Side-chain replacements in an antibody against a STAS domain-containing protein

The starting design was an antibody Fv modelled against a mostly helical face of a STAS domain-containing protein. All structures and binding effects described here came from prediction, not measurement.

Target: MVPSLQLDTRVAPGCTTLVISGECDQDDVEVLEQALTVVVEGSSPVLIVDVSRLLFGDSVLLHFLLSAQRAQTAAGGRLEVRGPLAPAVERLLRETGTYEAFTVTGAGDAA

Starting design: VH: QVQLQESGPGLVKPSETLSLTCTVSGFSVSVYFWHWVRQAPGKGLEWLGVIFDRIFTAYNTPFTSRLTISVDTSKNQFSLKLSSVTAADTAVYYCAREFFLYFDHWGQGTLVTVSS VL: EIVLTQSPDFQSVTPKEKVTITCRASQSVKTGLHWYQQKPDQSPKLLIKHASTLHSGIPSRFSGSGSGTDFTLTINSLEAEDAATYYCQQTYSLPWTFGQGTKLEIK

Structure prediction before any mutation:
């Protein structure tokens, strides 16, 4: 059985990291809505959304990422999506034409 | 406080382009997803499409060849253009703000009649 | 495209009674279903989000339940002001769709 979405928040001076693992779909909307509210109300200059352990995401993930990025940018900060991206997650971003809207970094990229 | 106001001509001739603007106040138009929904007289709600800044748009299948949704950040507005209209396009048109997969704010709606 | 079918299309109701409206999706939308109320000559108003979560400011007599394909909006003790048309909406998959509506009138 694949575990449902797990979200872990790490706050440090100047940087908040949201670690998202498991699978992200419509069942996880309330957890992500709460996280988005915190992002909108927060003031960290850097927000890292770490999806390196996320196996699946659908339009719920996309809405979260786009909304969080614009809220962060409106507050004068930036958002980084930290990979590596699972194939389903990368396909979501590329097929919707939104991949280039994000700063994507991958800890496991081949040099 | 977010407020939405639709504006545009109430009467459009067949075969012409229906053009509407939604003016957003209380928040930046570039931060949220914005939708157009319409309702023909005596009928139900029909989702037309969505825009997020200059990054993402999607249109309901019957409208993909005729519908354009755009944003103007300098005026804090987003707009709808529907080409080649017929009487079937007569409806009240609503703009709506999406907050995370639901519409939490709606404009008041504006009736557009397609008639000769 | 996911089709939402509401039942009933119309219901004449008495104040203080419990009213149940159903919405059935042609395929699973998980909990990506929301309920709106529309009074005559007004814009729709959000009642229930994510199948069962009451939106802020909505009276507690309204509730929602269900997941997957079968969803229910319940008005536990109907008030005269609840005469309106009710729509379900799915946001699981583009294009987003609405049910055809359920009109409630007071007897």
């Amino acid at each position: 059985m694949v575990p449902s979405l797990q979200l872990d928040t790490r706050v440090a001076p100047g940087c908040t990291t949201l670690v998202i693992s498991g699978e992200c779909d419509q069942d996880d909307v309330e957890v992500l809505e709460q996280a988005l509210t915190v992002v909108v109300e927060g003031s960290s200059p850097v927000l890292i959304v770490d999806v390196s352990r996320l196996l699946f995401g659908d339009s719920v993930l996309l809405h979260f990422l786009l909304s969080a990025q614009r809220a962060q940018t409106a507050a004068g900060g930036r958002l980084e999506v930290r990979g590596p991206l699972a194939p389903a997650v990368e396909r979501l971003l590329r097929e919707t034409g939104t991949y280039e809207a994000f700063t994507v970094t991958g800890a496991g990229d081949a040099a | 406080q977010v407020q939405l106001q639709e504006s545009g001509p109430g009467l459009v001739k067949p075969s012409e382009t229906l053009s509407l603007t939604c003016t957003v106040s209380g928040f930046s138009v570039s931060v949220y997803f914005w939708h157009w929904v319409r309702q023909a007289p005596g009928k139900g709600l029909e989702w037309l499409g969505v825009i997020f800044d200059r990054i993402f748009t999607a249109y309901n299948t019957p409208f993909t060849s005729r519908l354009t949704i755009s944003v103007d950040t300098s005026k804090n507005q987003f707009s709808l253009k529907l080409s080649s209209v017929t009487a079937a396009d007569t409806a009240v048109y609503y703009c709506a703000r999406e907050f995370f997969l639901y519409f939490d704010h709606w404009g008041q709606g504006t009736l557009v009649t397609v008639s000769s | 495209e996911i089709v939402l079918t509401q039942s009933p299309d119309f219901q004449s109701v008495t104040p203080k009674e419990k009213v149940t409206i159903t919405c059935r999706a042609s395929q699973s939308v998980k909990t990506g279903l929301h309920w709106y109320q529309q009074k005559p000559d007004q814009s729709p108003k959000l009642l229930i989000k994510h199948a069962s979560t009451l939106h802020s400011g909505i009276p507690s007599r309204f509730s929602g339940s269900g997941s997957g394909t079968d969803f229910t909006l319940t008005i536990n003790s109907l008030e005269a002001e609840d005469a309106a048309t009710y729509y379900c909406q799915q946001t699981y998959s583009l294009p987003w769709t609405f049910g055809q509506g359920t009109k409630l009138e007071i007897k």

Residues are numbered sequentially along each chain, not by an antibody scheme. At the centre, heavy F100 of CDR-H3 sat in a largely hydrophobic pocket formed by target V29, L32, E33, L36, V60, H63 and F64. On one side, CDR-H1 and CDR-H2 covered target L66 and R70. On the other, the light chain met the polar stretch from target D25 to D27. Target E33 drew polar contacts from both chains.

1. The first step was light Y92→P in CDR-L3, where tyrosine had rested against target Q26. When it was introduced, predicted binding held steady, and the starting design remained the baseline. Proline kept that contact and also reached target V60, suggesting that the aromatic ring was dispensable.

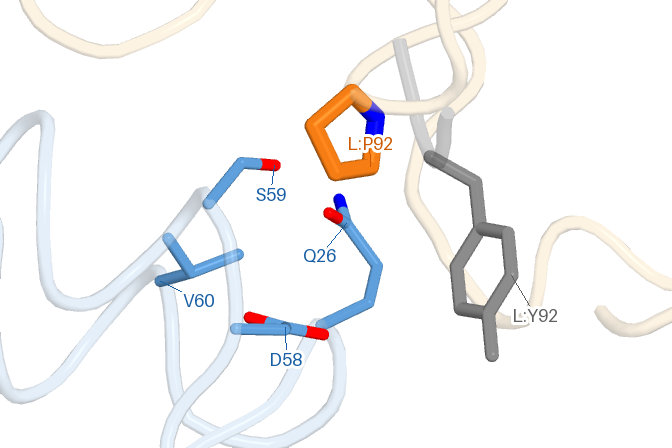
Light Y92→P near target Q26 and V60, with the old side chain gray, the new one orange and target residues blue. Each close-up shows one of several predicted models, with close polar atoms joined by dashes; the text follows the consensus of the predictions, so the two can differ.

2. Heavy D53→N + heavy Y102→R replaced an aspartate salt-bridged to target R70 and a tyrosine hydrogen-bonded to target E33. The computed consequence was worse binding, and the pair was dropped. No reliable pose emerged, so the new contacts were unknown. Neutralising the partner of target R70 was one possible cost.

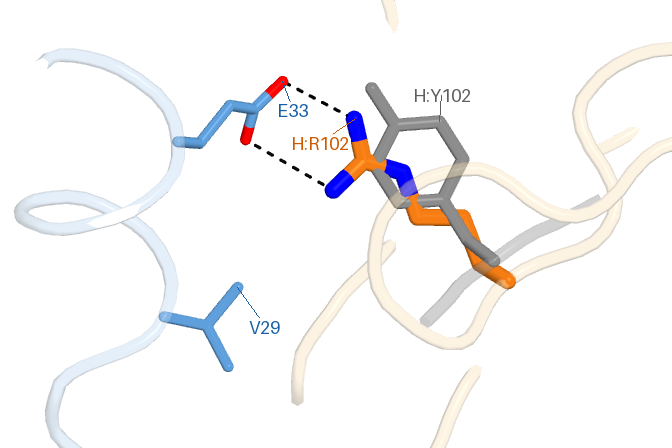
Heavy Y102→R beside target V29 and E33.

3. Heavy F100→L changed the residue in the central pocket, among target L32, L36, F64 and their neighbours. The antibody was now predicted to bind far more readily, and this became the baseline. Leucine touched the same pocket residues, while heavy I55 gained contact with target L66 and light T31 formed hydrogen bonds to target D27. A smaller but still hydrophobic side chain probably let the surrounding loops settle more closely.

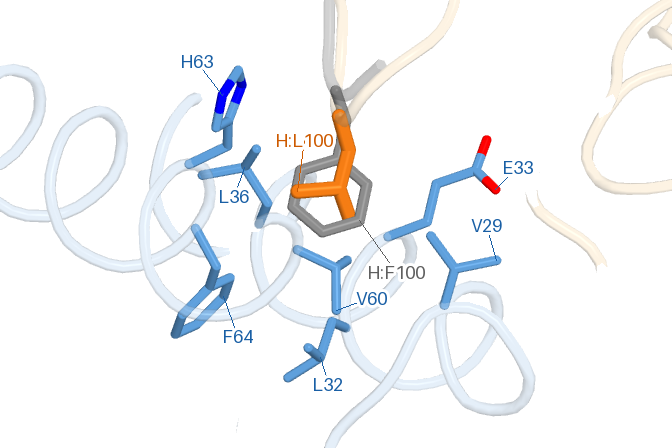
Heavy F100→L among target V29, L32, E33, L36, V60, H63 and F64.

4. Heavy I55→T + heavy L100→K altered an isoleucine lying against target L66, R70 and A101, together with the pocket leucine. The prediction read as a large loss of affinity, and neither was kept. The antibody adopted a different pose, in which lysine paired with target E23 and lay against target F56, while threonine only grazed target L66 and T96. The cost of burying a charge plausibly drove the shift, although lysine was not tested alone.

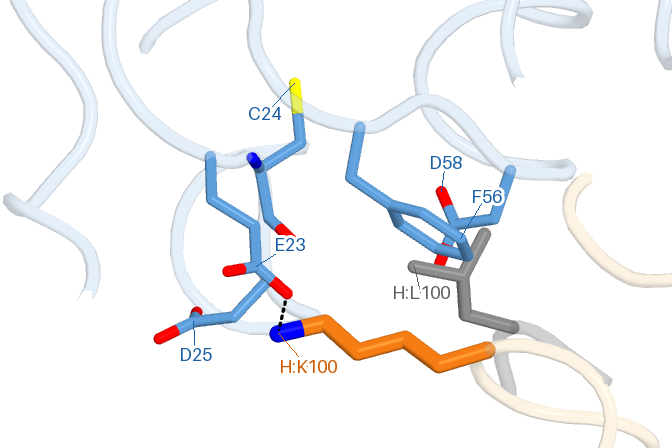
Heavy L100→K near target E23 and F56, with the old binder laid onto the new pose.

5. Heavy F52→L removed a CDR-H2 ring that touched target L66, S67 and R70. With this replacement, modelled binding was looser, and the baseline stood. Leucine retained target L66 and R70 but no longer reached S67, and light T31 lost its backbone hydrogen bond to target D27. In this setting, the smaller side chain seemed to cover the helix less well.

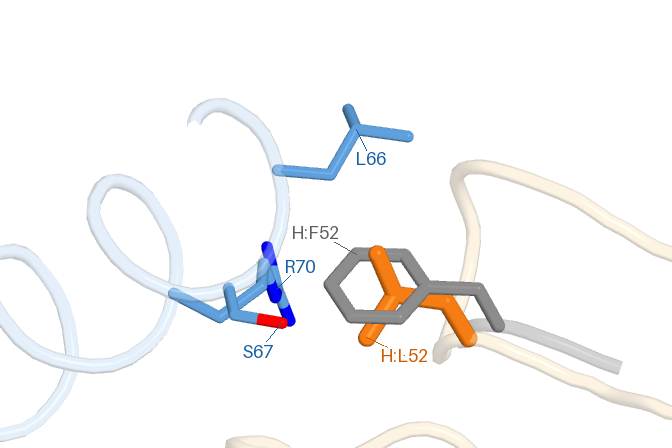
Heavy F52→L against target L66, S67 and R70.

6. Heavy W34→M + light L94→Y exchanged residues in CDR-H1 and CDR-L3 that had no lasting contact with the target. The predicted result was improved binding, and both entered the baseline. Tyrosine hydrogen-bonded to target H63, methionine stayed out of steady contact, and heavy F56 came to rest on target T98. The new bond offered one explanation and an indirect adjustment of the heavy loops another, but this step could not separate them.

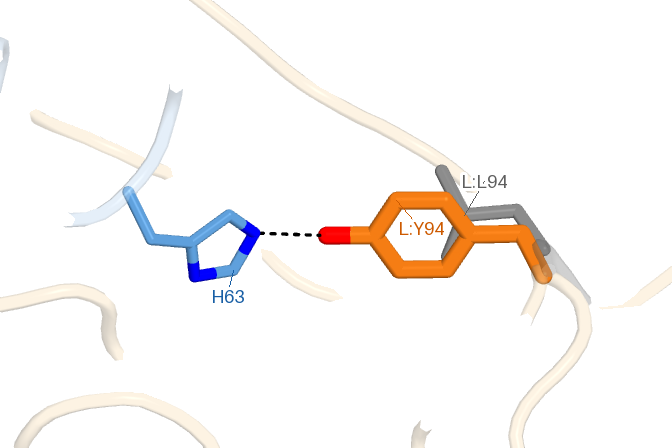
Light L94→Y beside target H63.

7. Heavy D53→W + light T91→S replaced the salt-bridge partner of target R70 and a threonine with a backbone hydrogen bond to target Q26. So altered, the antibody was expected to bind far less readily, and the pair was discarded. Serine preserved its bond. Tryptophan lay against target R70 and made a backbone hydrogen bond with it, but the salt bridge vanished, as did contacts with target T98 and A101. Lost charge pairing was a plausible cause, consistent with step 2, though neither step isolated it.

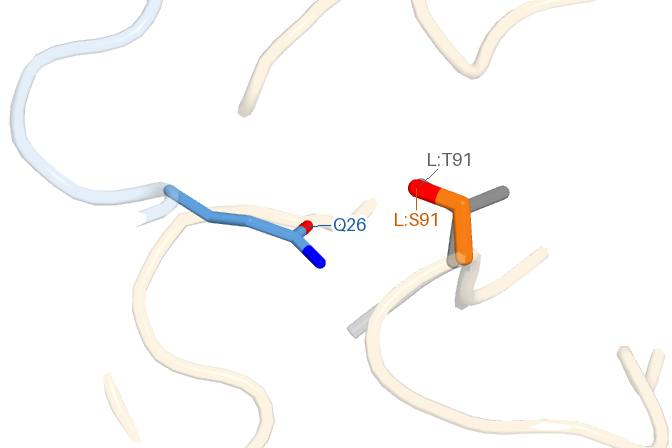
Light T91→S beside target Q26.

8. Heavy F52→L + heavy R54→D revisited the ring over target L66, S67 and R70 and reversed the charge of a nearby residue with no steady target contact. When both were introduced, predicted binding was tighter, and they were carried forward. Leucine again gave up target S67 and aspartate found no regular partner, so their contacts did not explain the gain. Since leucine alone had hurt an earlier baseline, the reversal may have helped, perhaps by easing repulsion from target R70.

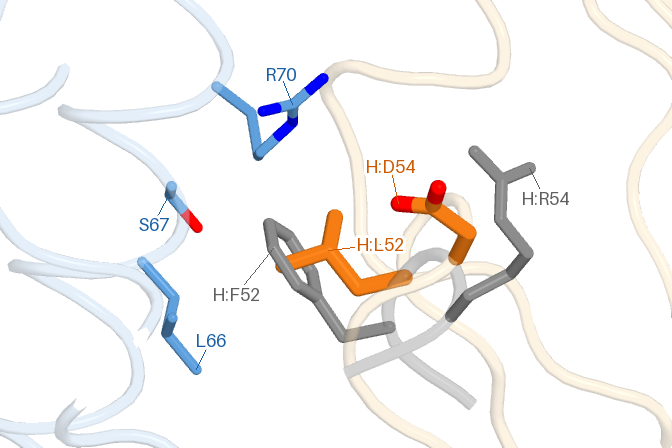
Heavy F52→L + heavy R54→D near target L66, S67 and R70.

9. Heavy F99→R + heavy L100→F replaced a ring resting on target E33, L36 and T37 and returned phenylalanine to the pocket. Computed binding worsened greatly, and the baseline was retained. Arginine merely brushed target E33 and T37, forming no salt bridge, and neither new residue reached target L36. Losing the cover over that hydrophobic side chain probably contributed.

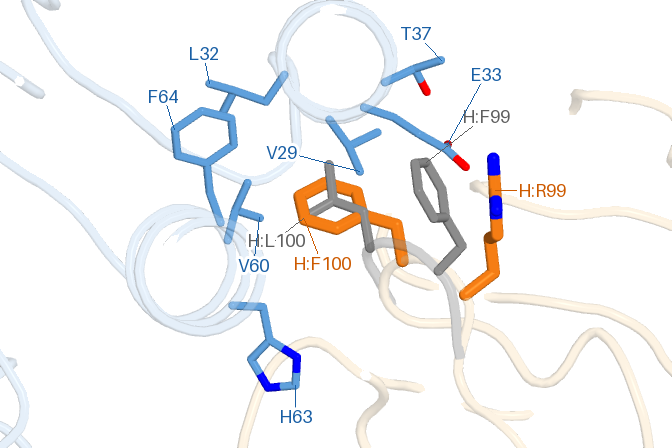
Heavy F99→R + heavy L100→F among target L32, E33, T37, H63 and F64.

10. Heavy V31→L + heavy F33→Y enlarged two CDR-H1 residues, the valine touching target R70 and A71 and the phenylalanine touching target H63 and L66. The modelled antibody now bound much less readily, and both were set aside. Leucine traded target A71 for A74, while tyrosine kept the ring's partners. These modest changes did not account for so large a loss, although crowding or a buried hydroxyl might have.

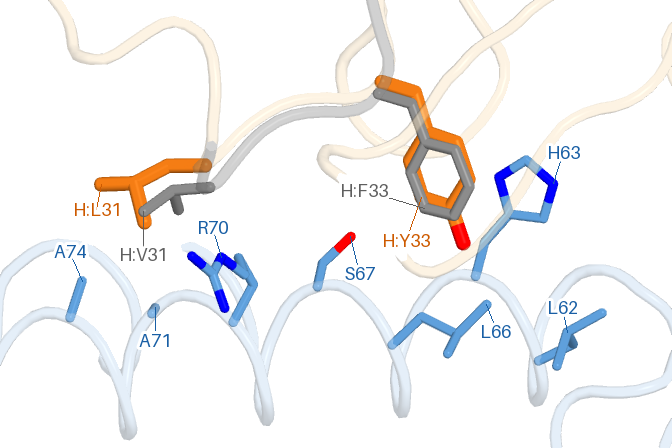
Heavy V31→L + heavy F33→Y along target H63, L66, R70, A71 and A74.

11. Heavy L100→D put a carboxylate where leucine had filled the central pocket. The computed verdict was a large loss of affinity, and leucine stayed. The complex could not be placed with confidence, leaving no contacts to interpret. Aspartate resembles leucine in shape, so the likely penalty was stripping water from a charge in hydrophobic surroundings, close to the acidic target E33.

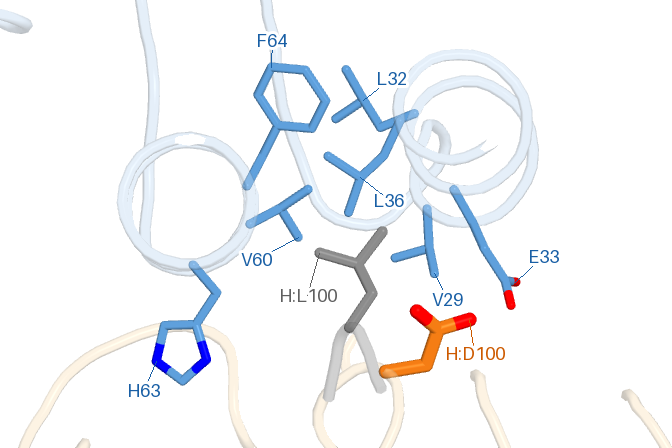
Heavy L100→D with target V29, L32, E33, L36, V60, H63 and F64.

12. Heavy V31→T + heavy L100→F changed the valine on target R70 and A71 along with the pocket leucine. With these in place, predicted binding was looser, and neither was adopted. Threonine only skimmed target R70 and A74, whereas phenylalanine touched the same residues as leucine. The result agreed with the preference for leucine in step 3, though poorer packing by threonine may have shared the blame.

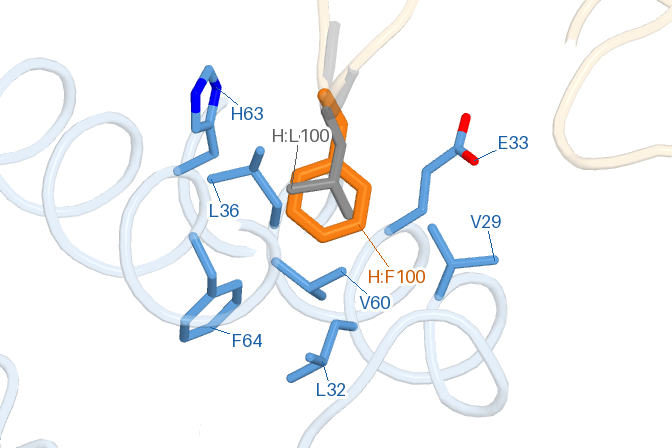
Heavy L100→F among target V29, L32, E33, L36, V60, H63 and F64.

13. Light Y94→L reverted the tyrosine hydrogen-bonded to target H63. Modelled binding held, and the baseline kept tyrosine. Leucine made no steady contact, so the bond appeared to be worth little here. This hinted that heavy W34→M had mattered in step 6, although it was never tried alone.

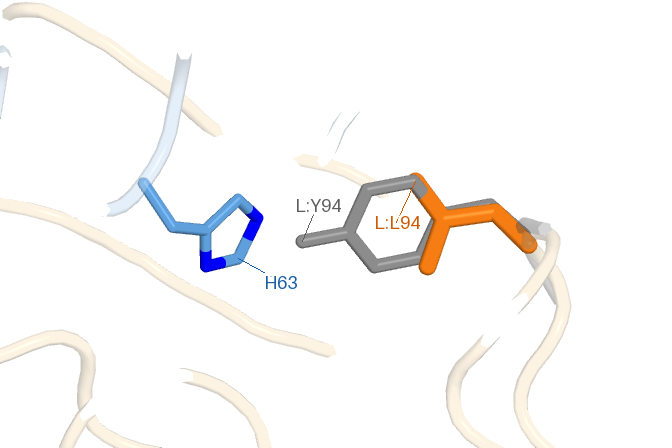
Light Y94→L beside target H63.

14. Heavy F99→H + light G32→T replaced the ring on target E33, L36 and T37 and a CDR-L1 glycine in faint contact with target Q26. The antibody was then predicted to bind far less readily, and the pair was rejected. Histidine kept the ring's partners and hydrogen-bonded to target T37. Threonine bonded to target Q26, but light T91 lost its own bond there. The added polar contacts perhaps failed to repay reduced hydrophobicity or crowding at the former glycine.

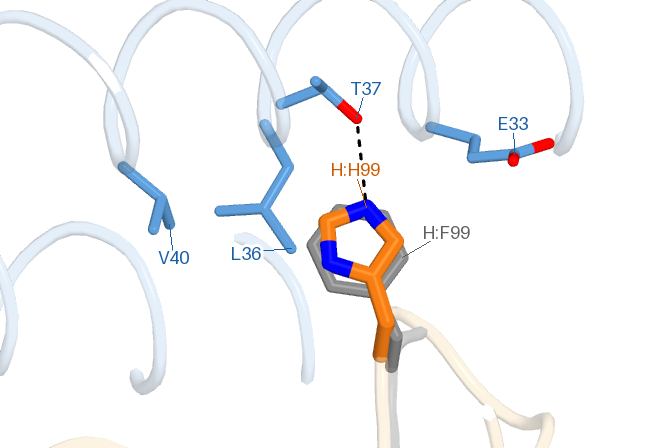
Heavy F99→H against target E33, L36, T37 and V40.

15. Heavy I55→V + light Y94→L shortened an isoleucine touching target R70 and again removed the tyrosine bonded to target H63. The prediction suggested no real difference in affinity, and the baseline was unchanged. Valine touched target R70 and A101, while leucine had no steady partner. Read alongside step 13, this implied that either branched hydrophobic residue suited heavy position 55.

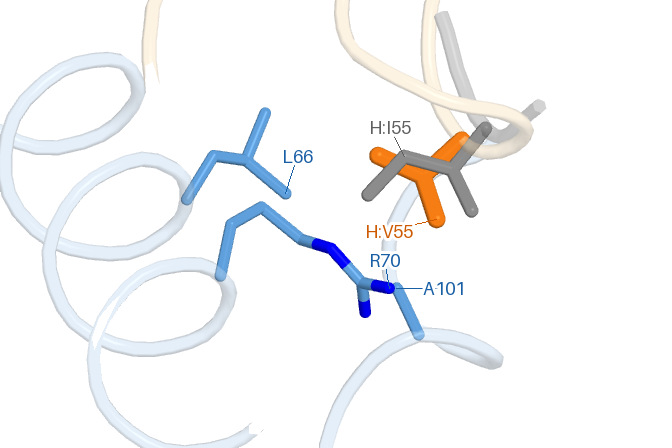
Heavy I55→V near target L66, R70 and A101.

The best design was the baseline reached in step 8, carrying heavy W34→M + heavy F52→L + heavy R54→D + heavy F100→L + light L94→Y. It was predicted to bind far better than the starting design, in a confidently modelled pose.

Final design: VH: QVQLQESGPGLVKPSETLSLTCTVSGFSVSVYFMHWVRQAPGKGLEWLGVILDDIFTAYNTPFTSRLTISVDTSKNQFSLKLSSVTAADTAVYYCAREFLLYFDHWGQGTLVTVSS VL: EIVLTQSPDFQSVTPKEKVTITCRASQSVKTGLHWYQQKPDQSPKLLIKHASTLHSGIPSRFSGSGSGTDFTLTINSLEAEDAATYYCQQTYSYPWTFGQGTKLEIK

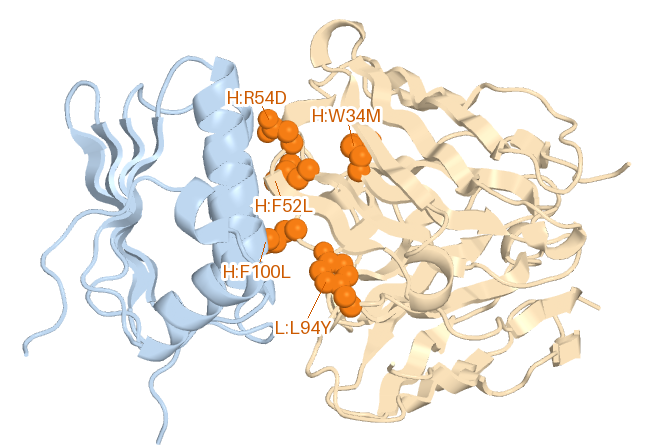
The whole final complex, with the target pale blue, the binder pale orange and side chains that differ from the start as orange spheres.

Against this target, the predictions favored above all a compact hydrophobic residue at heavy position 100. Leucine outperformed phenylalanine in the pocket, and designs with either charge there fared very poorly. On the less direct evidence of paired replacements, they favored keeping heavy F99 over target L36, heavy V31 and F33 along the helix from target H63 to A71, acidic heavy D53 opposite target R70, and heavy Y102 bonded to target E33. Heavy M34, L52 and D54 were supported only in combination, while light positions 92 and 94 and heavy position 55 tolerated some variation. The changes to avoid were those that buried a charge, removed the salt bridge to target R70, or made the packing residues around the pocket bulkier or more polar, even when a new hydrogen bond resulted.